The target is a putative phosphotransferase enzyme family domain protein from Dikarya.

Target sequence: MAGEVRQPIDVASLERYIDANVPEIKTPIDVKQFGYGQSNPTYLLTSVPTSAKFVLRKKPPGQLLSKTAHKVDREYRIIAALSANTDVAVPKAYCLCEDDAVIGTAFYIMEFLDGRIFEDPSLPDVSVEDRTKMWHDAVRTLAKFHRVSPASINMSNYGKAAGFFNRQLATFATISEAQAQAKDVDTGEPVGKIPHYDDMVAFFKDPASQPRDRSSFVHGDYKIDNVVFHKTEPRVIGILE

Starting binder sequence: MFEDFVKKMIELILKMLEEAGPKTKKYIFQLMQLFIQLITFWAPSNDDDEDDEESLLKFLDAFLS

All structures and binding outcomes here come from computational prediction, not measurement.

## Design 1

In the binder's second helix, Lys23 to Gly is paired with Phe41 to Leu. Lys23 rests on target Val185, while Phe41 fits among target His146, Phe164, Phe165, Pro211 and Arg214. With both in place, the binder is predicted to match the running best, the starting design, which is retained.

Gly23 only grazes target Val191. Leu41 keeps target His146 and Phe164, and the binder shifts, bringing its first helix against target Phe203 and Phe204, which may offset the smaller side chains.

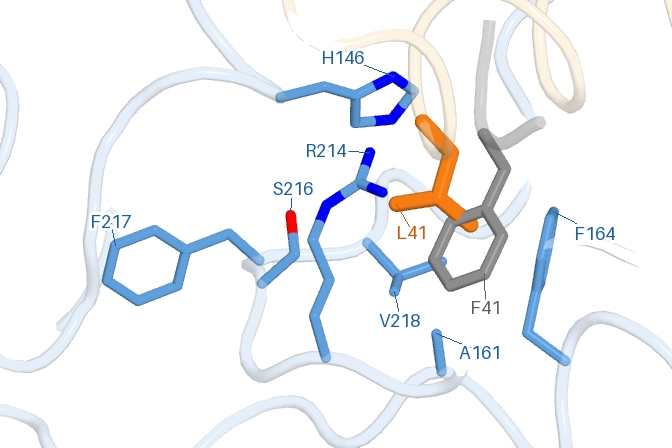
Phe41 to Leu near target His146, Phe164 and Arg214, with the old side chain gray, the new one orange and target residues blue. The close-ups each come from a single predicted structure, whose polar contacts are dashed; the discussion ignores those that don't recur across predictions.

## Design 2

The substitutions are Leu38 to Ile and Leu56 to Tyr. Leu38 nestles against target Phe165, Gln168, Leu169 and Phe172; Leu56, in the third helix, touches target Phe203. The pair has a neutral predicted influence on binding.

Ile38, similarly sized and nonpolar, preserves that packing and adds target Phe204. Tyr56 finds no lasting partner, but binder Phe59 takes over the contact with target Phe203.

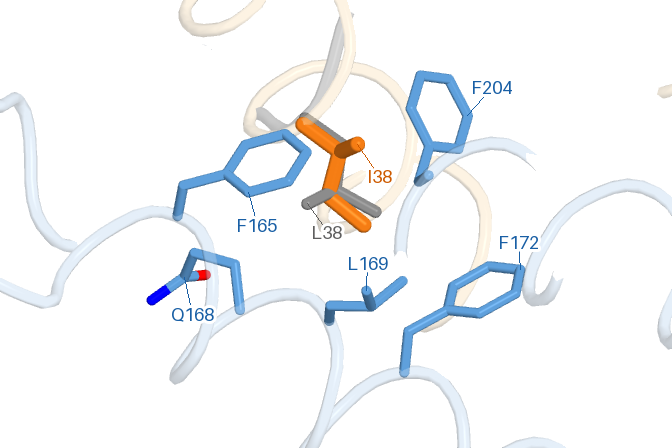
Leu38 to Ile among target Phe165, Phe172 and Phe204.

## Design 3

Phe2 to Tyr alters a first-helix residue that brushes target Ala143, and Lys23 to Arg alters the contact with target Val185. This variant is expected to bind about as well as the running best.

Tyr2 makes no persistent contact, and Arg23 only skims target Lys183 and Val185. Although the binder shifts, both positions appear peripheral.

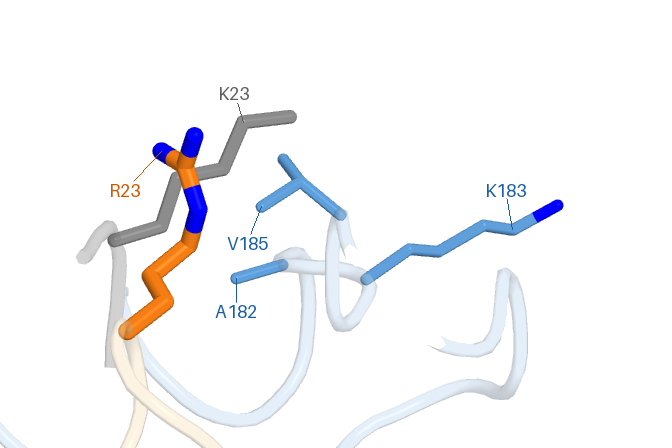
Lys23 to Arg beside target Lys183 and Val185.

## Design 4

Glu18 to Asp shortens a side chain that forms a salt bridge with target Arg131, and Phe29 to Met replaces a ring lying on target Pro121. The predicted binding outlook is neutral.

Both interactions survive, suggesting that a shorter acid and a flexible nonpolar chain suffice here.

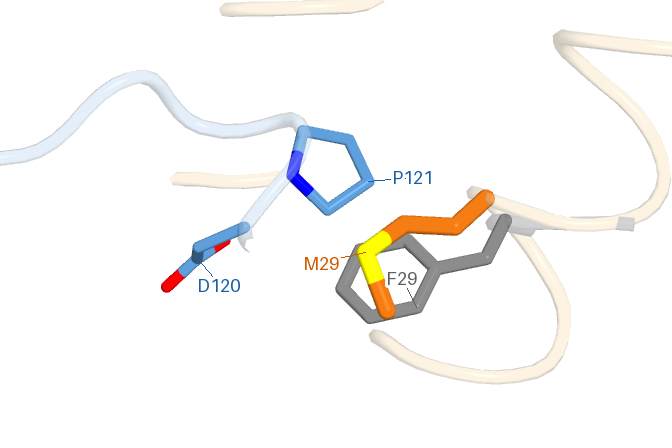
Phe29 to Met beside target Asp120 and Pro121.

## Design 5

Leu14 to Tyr and Gln33 to Glu affect residues lying against target Arg131 and Lys223, respectively. Once they are introduced, the modelled interaction is about as strong as before.

Tyr14 loses its contact, while Glu33 stays on target Lys223 and hydrogen bonds to the backbone of target Ile224. The gain and loss may cancel.

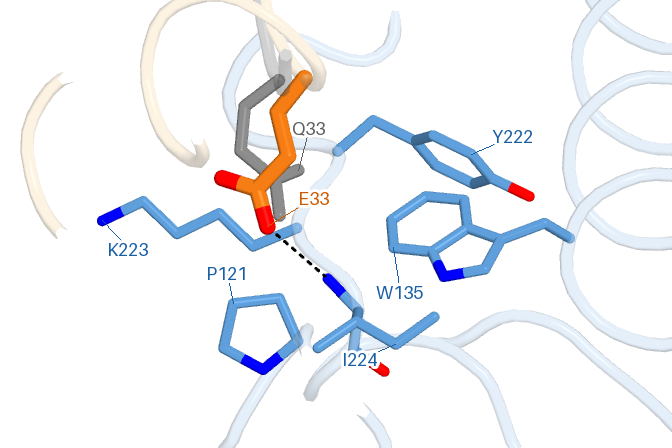
Gln33 to Glu near target Lys223 and Ile224.

## Design 6

Leu31 to Met accompanies Ser55 to Asp. Leu31 meets target Phe172, Ile175, Ser176 and Gln179, whereas Ser55 has no regular partner. Together they are a neutral change for predicted binding.

Met31 keeps target Phe172 and Ile175 and trades the polar neighbors for target Ile194, probably an equivalent fit. Asp55 remains unengaged.

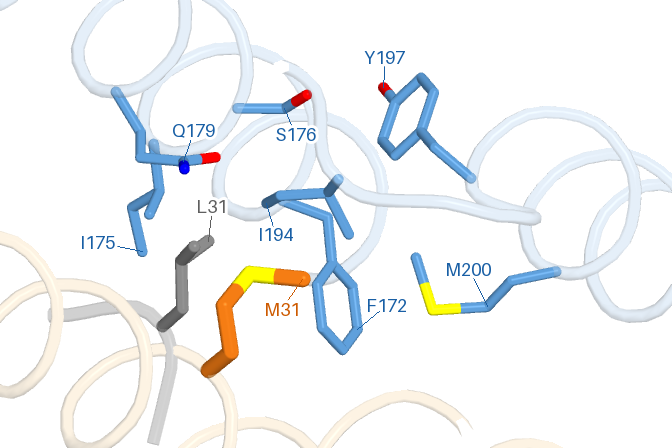
Leu31 to Met among target Phe172, Ile175 and Ile194.

## Design 7

Tyr27 to Gln removes a ring spanning target Ala178, Gln179 and Ala182. Ser45 to Ala removes a hydroxyl from a residue that touches target Pro211 and hydrogen bonds to target Arg214. With these substitutions, the binder is predicted to equal the running best.

Gln27 retains only target Gln179, and Ala45 packs against both former partners. Neither the ring nor the hydrogen bond seems essential.

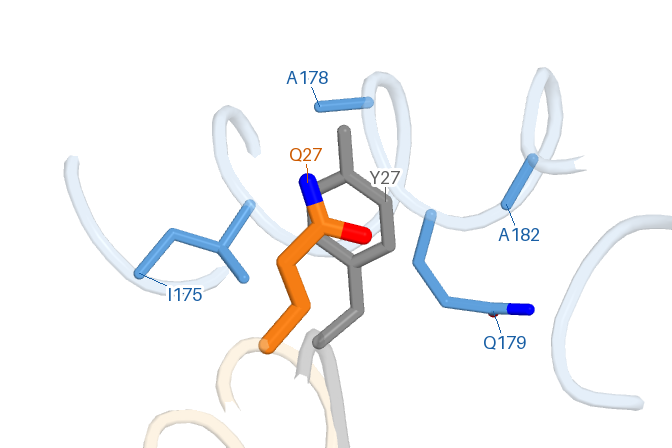
Tyr27 to Gln opposite target Ala178, Gln179 and Ala182.

## Design 8

Leu31 to Trp enlarges the residue facing target Phe172 and Ile175, while Phe35 to Val shrinks one touching target Phe172 and Met200. The combination neither favors nor disfavors predicted binding.

Val35 falls out of contact, but Trp31 reaches target Phe172, Ile194, Tyr197 and Met200. One helical turn away, the larger ring plausibly substitutes for the lost one.

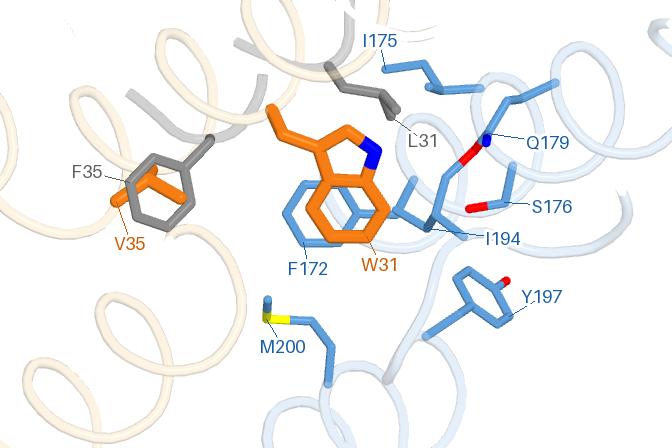
Leu31 to Trp and Phe35 to Val near target Phe172, Tyr197 and Met200.

## Design 9

Ile10 to Glu puts a charge on a residue packed against target Trp135, and Phe29 to Leu changes the partner of target Pro121. The variant is predicted to bind about as avidly as the running best.

Glu10 disengages and Leu29 makes only glancing contacts. The binder repositions, with its Phe5 meeting target Phe203 and Phe204, perhaps in compensation.

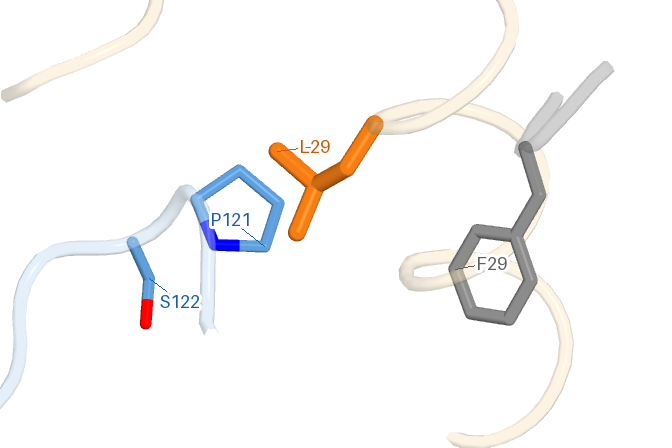
Phe29 to Leu near target Pro121 and Ser122, with the old binder overlaid on the new pose.

## Design 10

Leu38 to Ala and Phe41 to Gln change neighboring residues that both touch target Phe165, with Leu38 also on target Phe172 and Phe41 on target Phe164. The predicted binding outlook is negative, so the running best stands.

No reliable pose emerges. Removing so much nonpolar surface from an aromatic patch is a plausible cause, although the two substitutions cannot be separated.

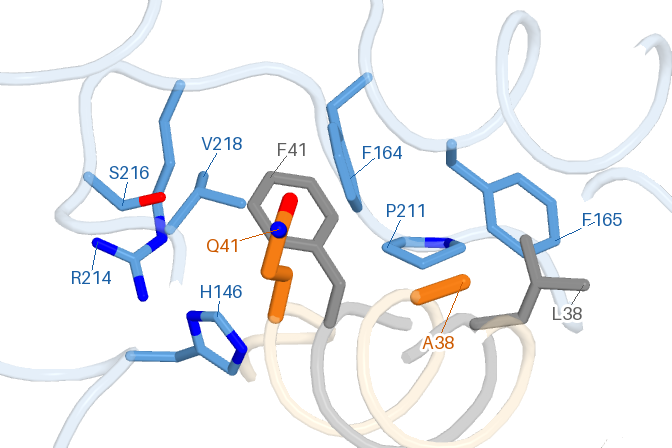
Phe41 to Gln and Leu38 to Ala, with target His146, Phe164 and Phe165.

## Design 11

Glu11 to Asp, at a position without steady target contact, joins Leu31 to Met, opposite target Phe172 and Ile175. Once they are made, predicted binding remains about the same.

The pose is uncertain, however, so contacts cannot explain the result, and it only tentatively supports the tolerance for Met31 seen earlier.

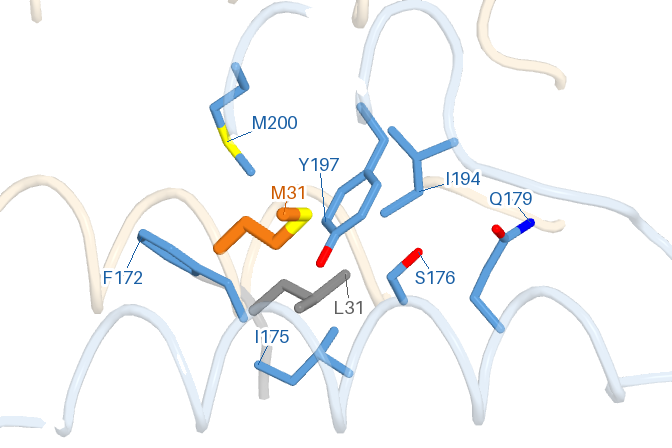
Leu31 to Met, with target Phe172, Ile175 and Ile194.

## Design 12

Leu38 to Val trims the residue lying among target Phe165, Gln168, Leu169 and Phe172. Asp47 to Ser changes a loop residue with no stable partner. Introduced together, they are neutral for predicted binding.

Val38 keeps target Phe165 and Gln168, and Ser47 stays free. The binder shifts, placing its Leu60 on target Trp135 and its Leu64 on target Arg131. A branched nonpolar residue apparently suffices at position 38.

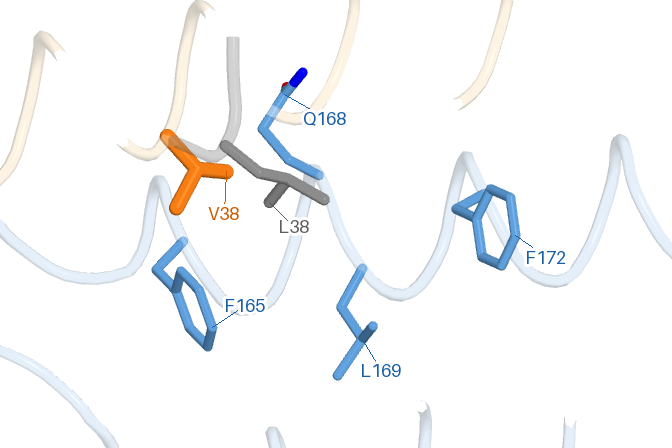
Leu38 to Val beside target Phe165, Gln168 and Phe172.

## Design 13

Gln30 to Thr changes a second-helix residue that grazes target Ile175, and Glu53 to Ile changes a third-helix residue lacking steady contact. With both in place, the binder is predicted to outperform the running best, and it is carried forward.

Thr30 now packs against target Ile175, and Ile53 against target Ala143. In the shifted pose, binder Phe2 meets target Pro211, and binder Phe5 meets target Phe165 and Phe204. Replacing long polar chains with compact, branched ones probably suits these nonpolar partners, though neither substitution can be credited alone.

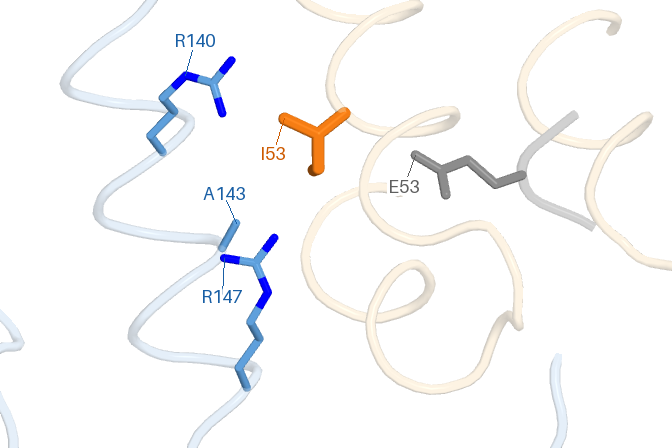
Glu53 to Ile near target Arg140, Ala143 and Arg147, with the old binder overlaid on the new pose.

## Design 14

Met9 to Ile and Leu57 to Ala are made in the new running best. There, Met9 touches target Phe204, while Leu57 lies on target His136 and Val139 and makes a backbone hydrogen bond to the histidine. The pair is predicted to disfavor binding and is not kept.

The variant cannot be placed with confidence. Alanine may leave a gap over target Val139, or isoleucine may lack methionine's reach toward target Phe204.

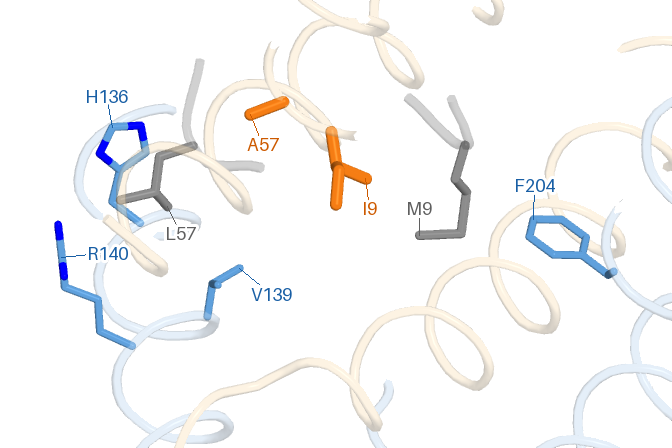
Leu57 to Ala and Met9 to Ile with target His136, Val139 and Phe204, the variant overlaid on the earlier design's pose.

## Design 15

Lys23 to Gly is combined with Trp42 to Tyr. In the running best, Lys23 touches target Asp184 and forms a salt bridge with target Asp186, and Trp42 lies against target Phe165 and Pro211. The variant is expected to bind more avidly and becomes the running best.

Gly23 gives up the salt bridge. Tyr42 keeps the tryptophan's partners, adds target Phe164 and Arg214, and hydrogen bonds to the backbone of target Phe165. A slimmer ring with a hydroxyl may fit better, but its effect is not isolated.

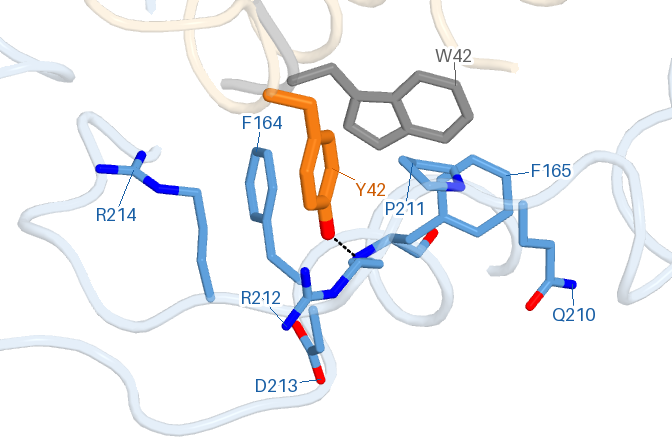
Trp42 to Tyr among target Phe164, Phe165, Pro211 and Arg214.

## Design 16

Thr24 to Gln and Pro44 to Ala lie at opposite ends of the second helix. Thr24 touches target Val191, and Pro44 brushes target Arg147. The predicted binding outlook is strongly positive, and both substitutions are carried forward.

Gln24 packs against target Val191 and Ile194 and hydrogen bonds to the backbone of target Gly192 and Lys193. Ala44 settles against target His146 and Arg147, while binder Gln37 gains hydrogen bonds to the backbone of target Asp221 and Tyr222. Glutamine's reach and the removal of a helix-straining proline may both contribute.

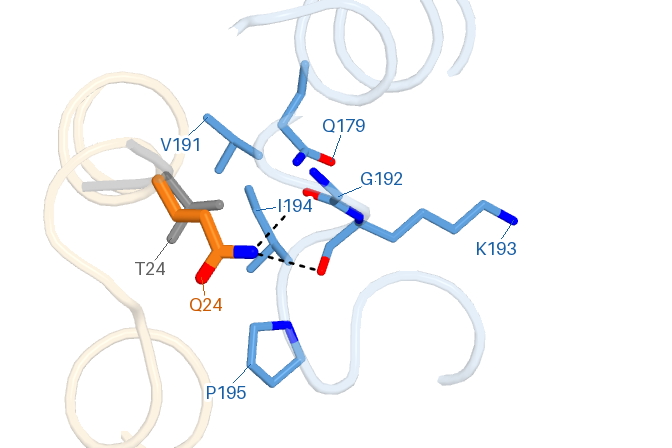
Thr24 to Gln beside target Val191, Gly192, Lys193 and Ile194.

## Design 17

Glu19 to Asp and Gln37 to Asn each shorten a side chain. Glu19 touches target Pro195 and hydrogen bonds to target His196; Gln37 bonds to the backbone of target Asp221 and Tyr222. Once both are introduced, the modelled interaction is essentially unchanged, so the running best is retained.

Asp19 preserves its contacts, and Asn37 bonds instead to the backbone of target His219. This loop seems to accommodate either amide.

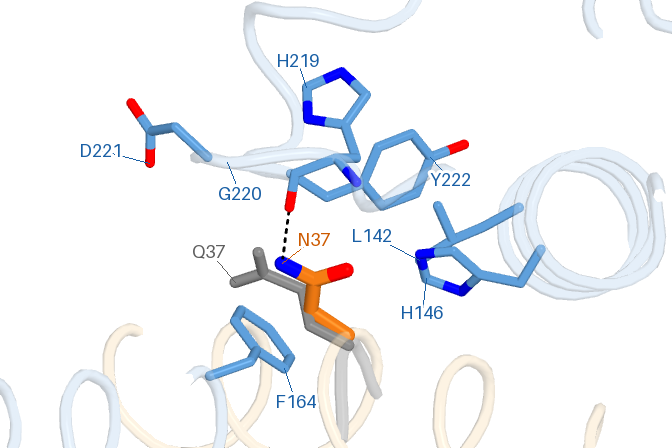
Gln37 to Asn near target His219, Asp221 and Tyr222.

## What the predictions favor

Design 16 is the best overall, with a confidently modelled interface and far better predicted binding than the start. It carries Lys23 to Gly, Thr24 to Gln, Gln30 to Thr, Trp42 to Tyr, Pro44 to Ala and Glu53 to Ile.

Final binder sequence: MFEDFVKKMIELILKMLEEAGPGQKKYIFTLMQLFIQLITFYAASNDDDEDDIESLLKFLDAFLS

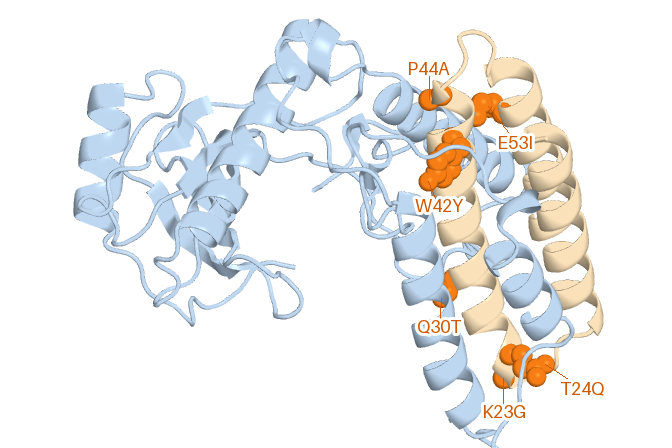
The final complex, with the target pale blue, the binder pale orange and side chains that differ from the start as orange spheres.

The predictions favor a nonpolar core on the binder's second helix. Positions 31, 34, 38 and 41 cover target Phe164, Phe165, Phe172 and Ile175, with some latitude in size. The other helices extend this surface: binder Phe5, Met9 and Met16 cover target Met200, Phe203 and Phe204, while binder Ile53 and Leu57 cover target Ala143 and Val139. Compact side chains at positions 30 and 44 accompany predicted gains.

Polar groups are favored where they reach the target's backbone, as with glutamine at binder position 24, tyrosine at 42 and an amide at 37. The charge at 23 appears dispensable. The combinations to avoid are Ala38 with Gln41 and Ile9 with Ala57, both of which reduce nonpolar bulk at the interface and weaken predicted binding.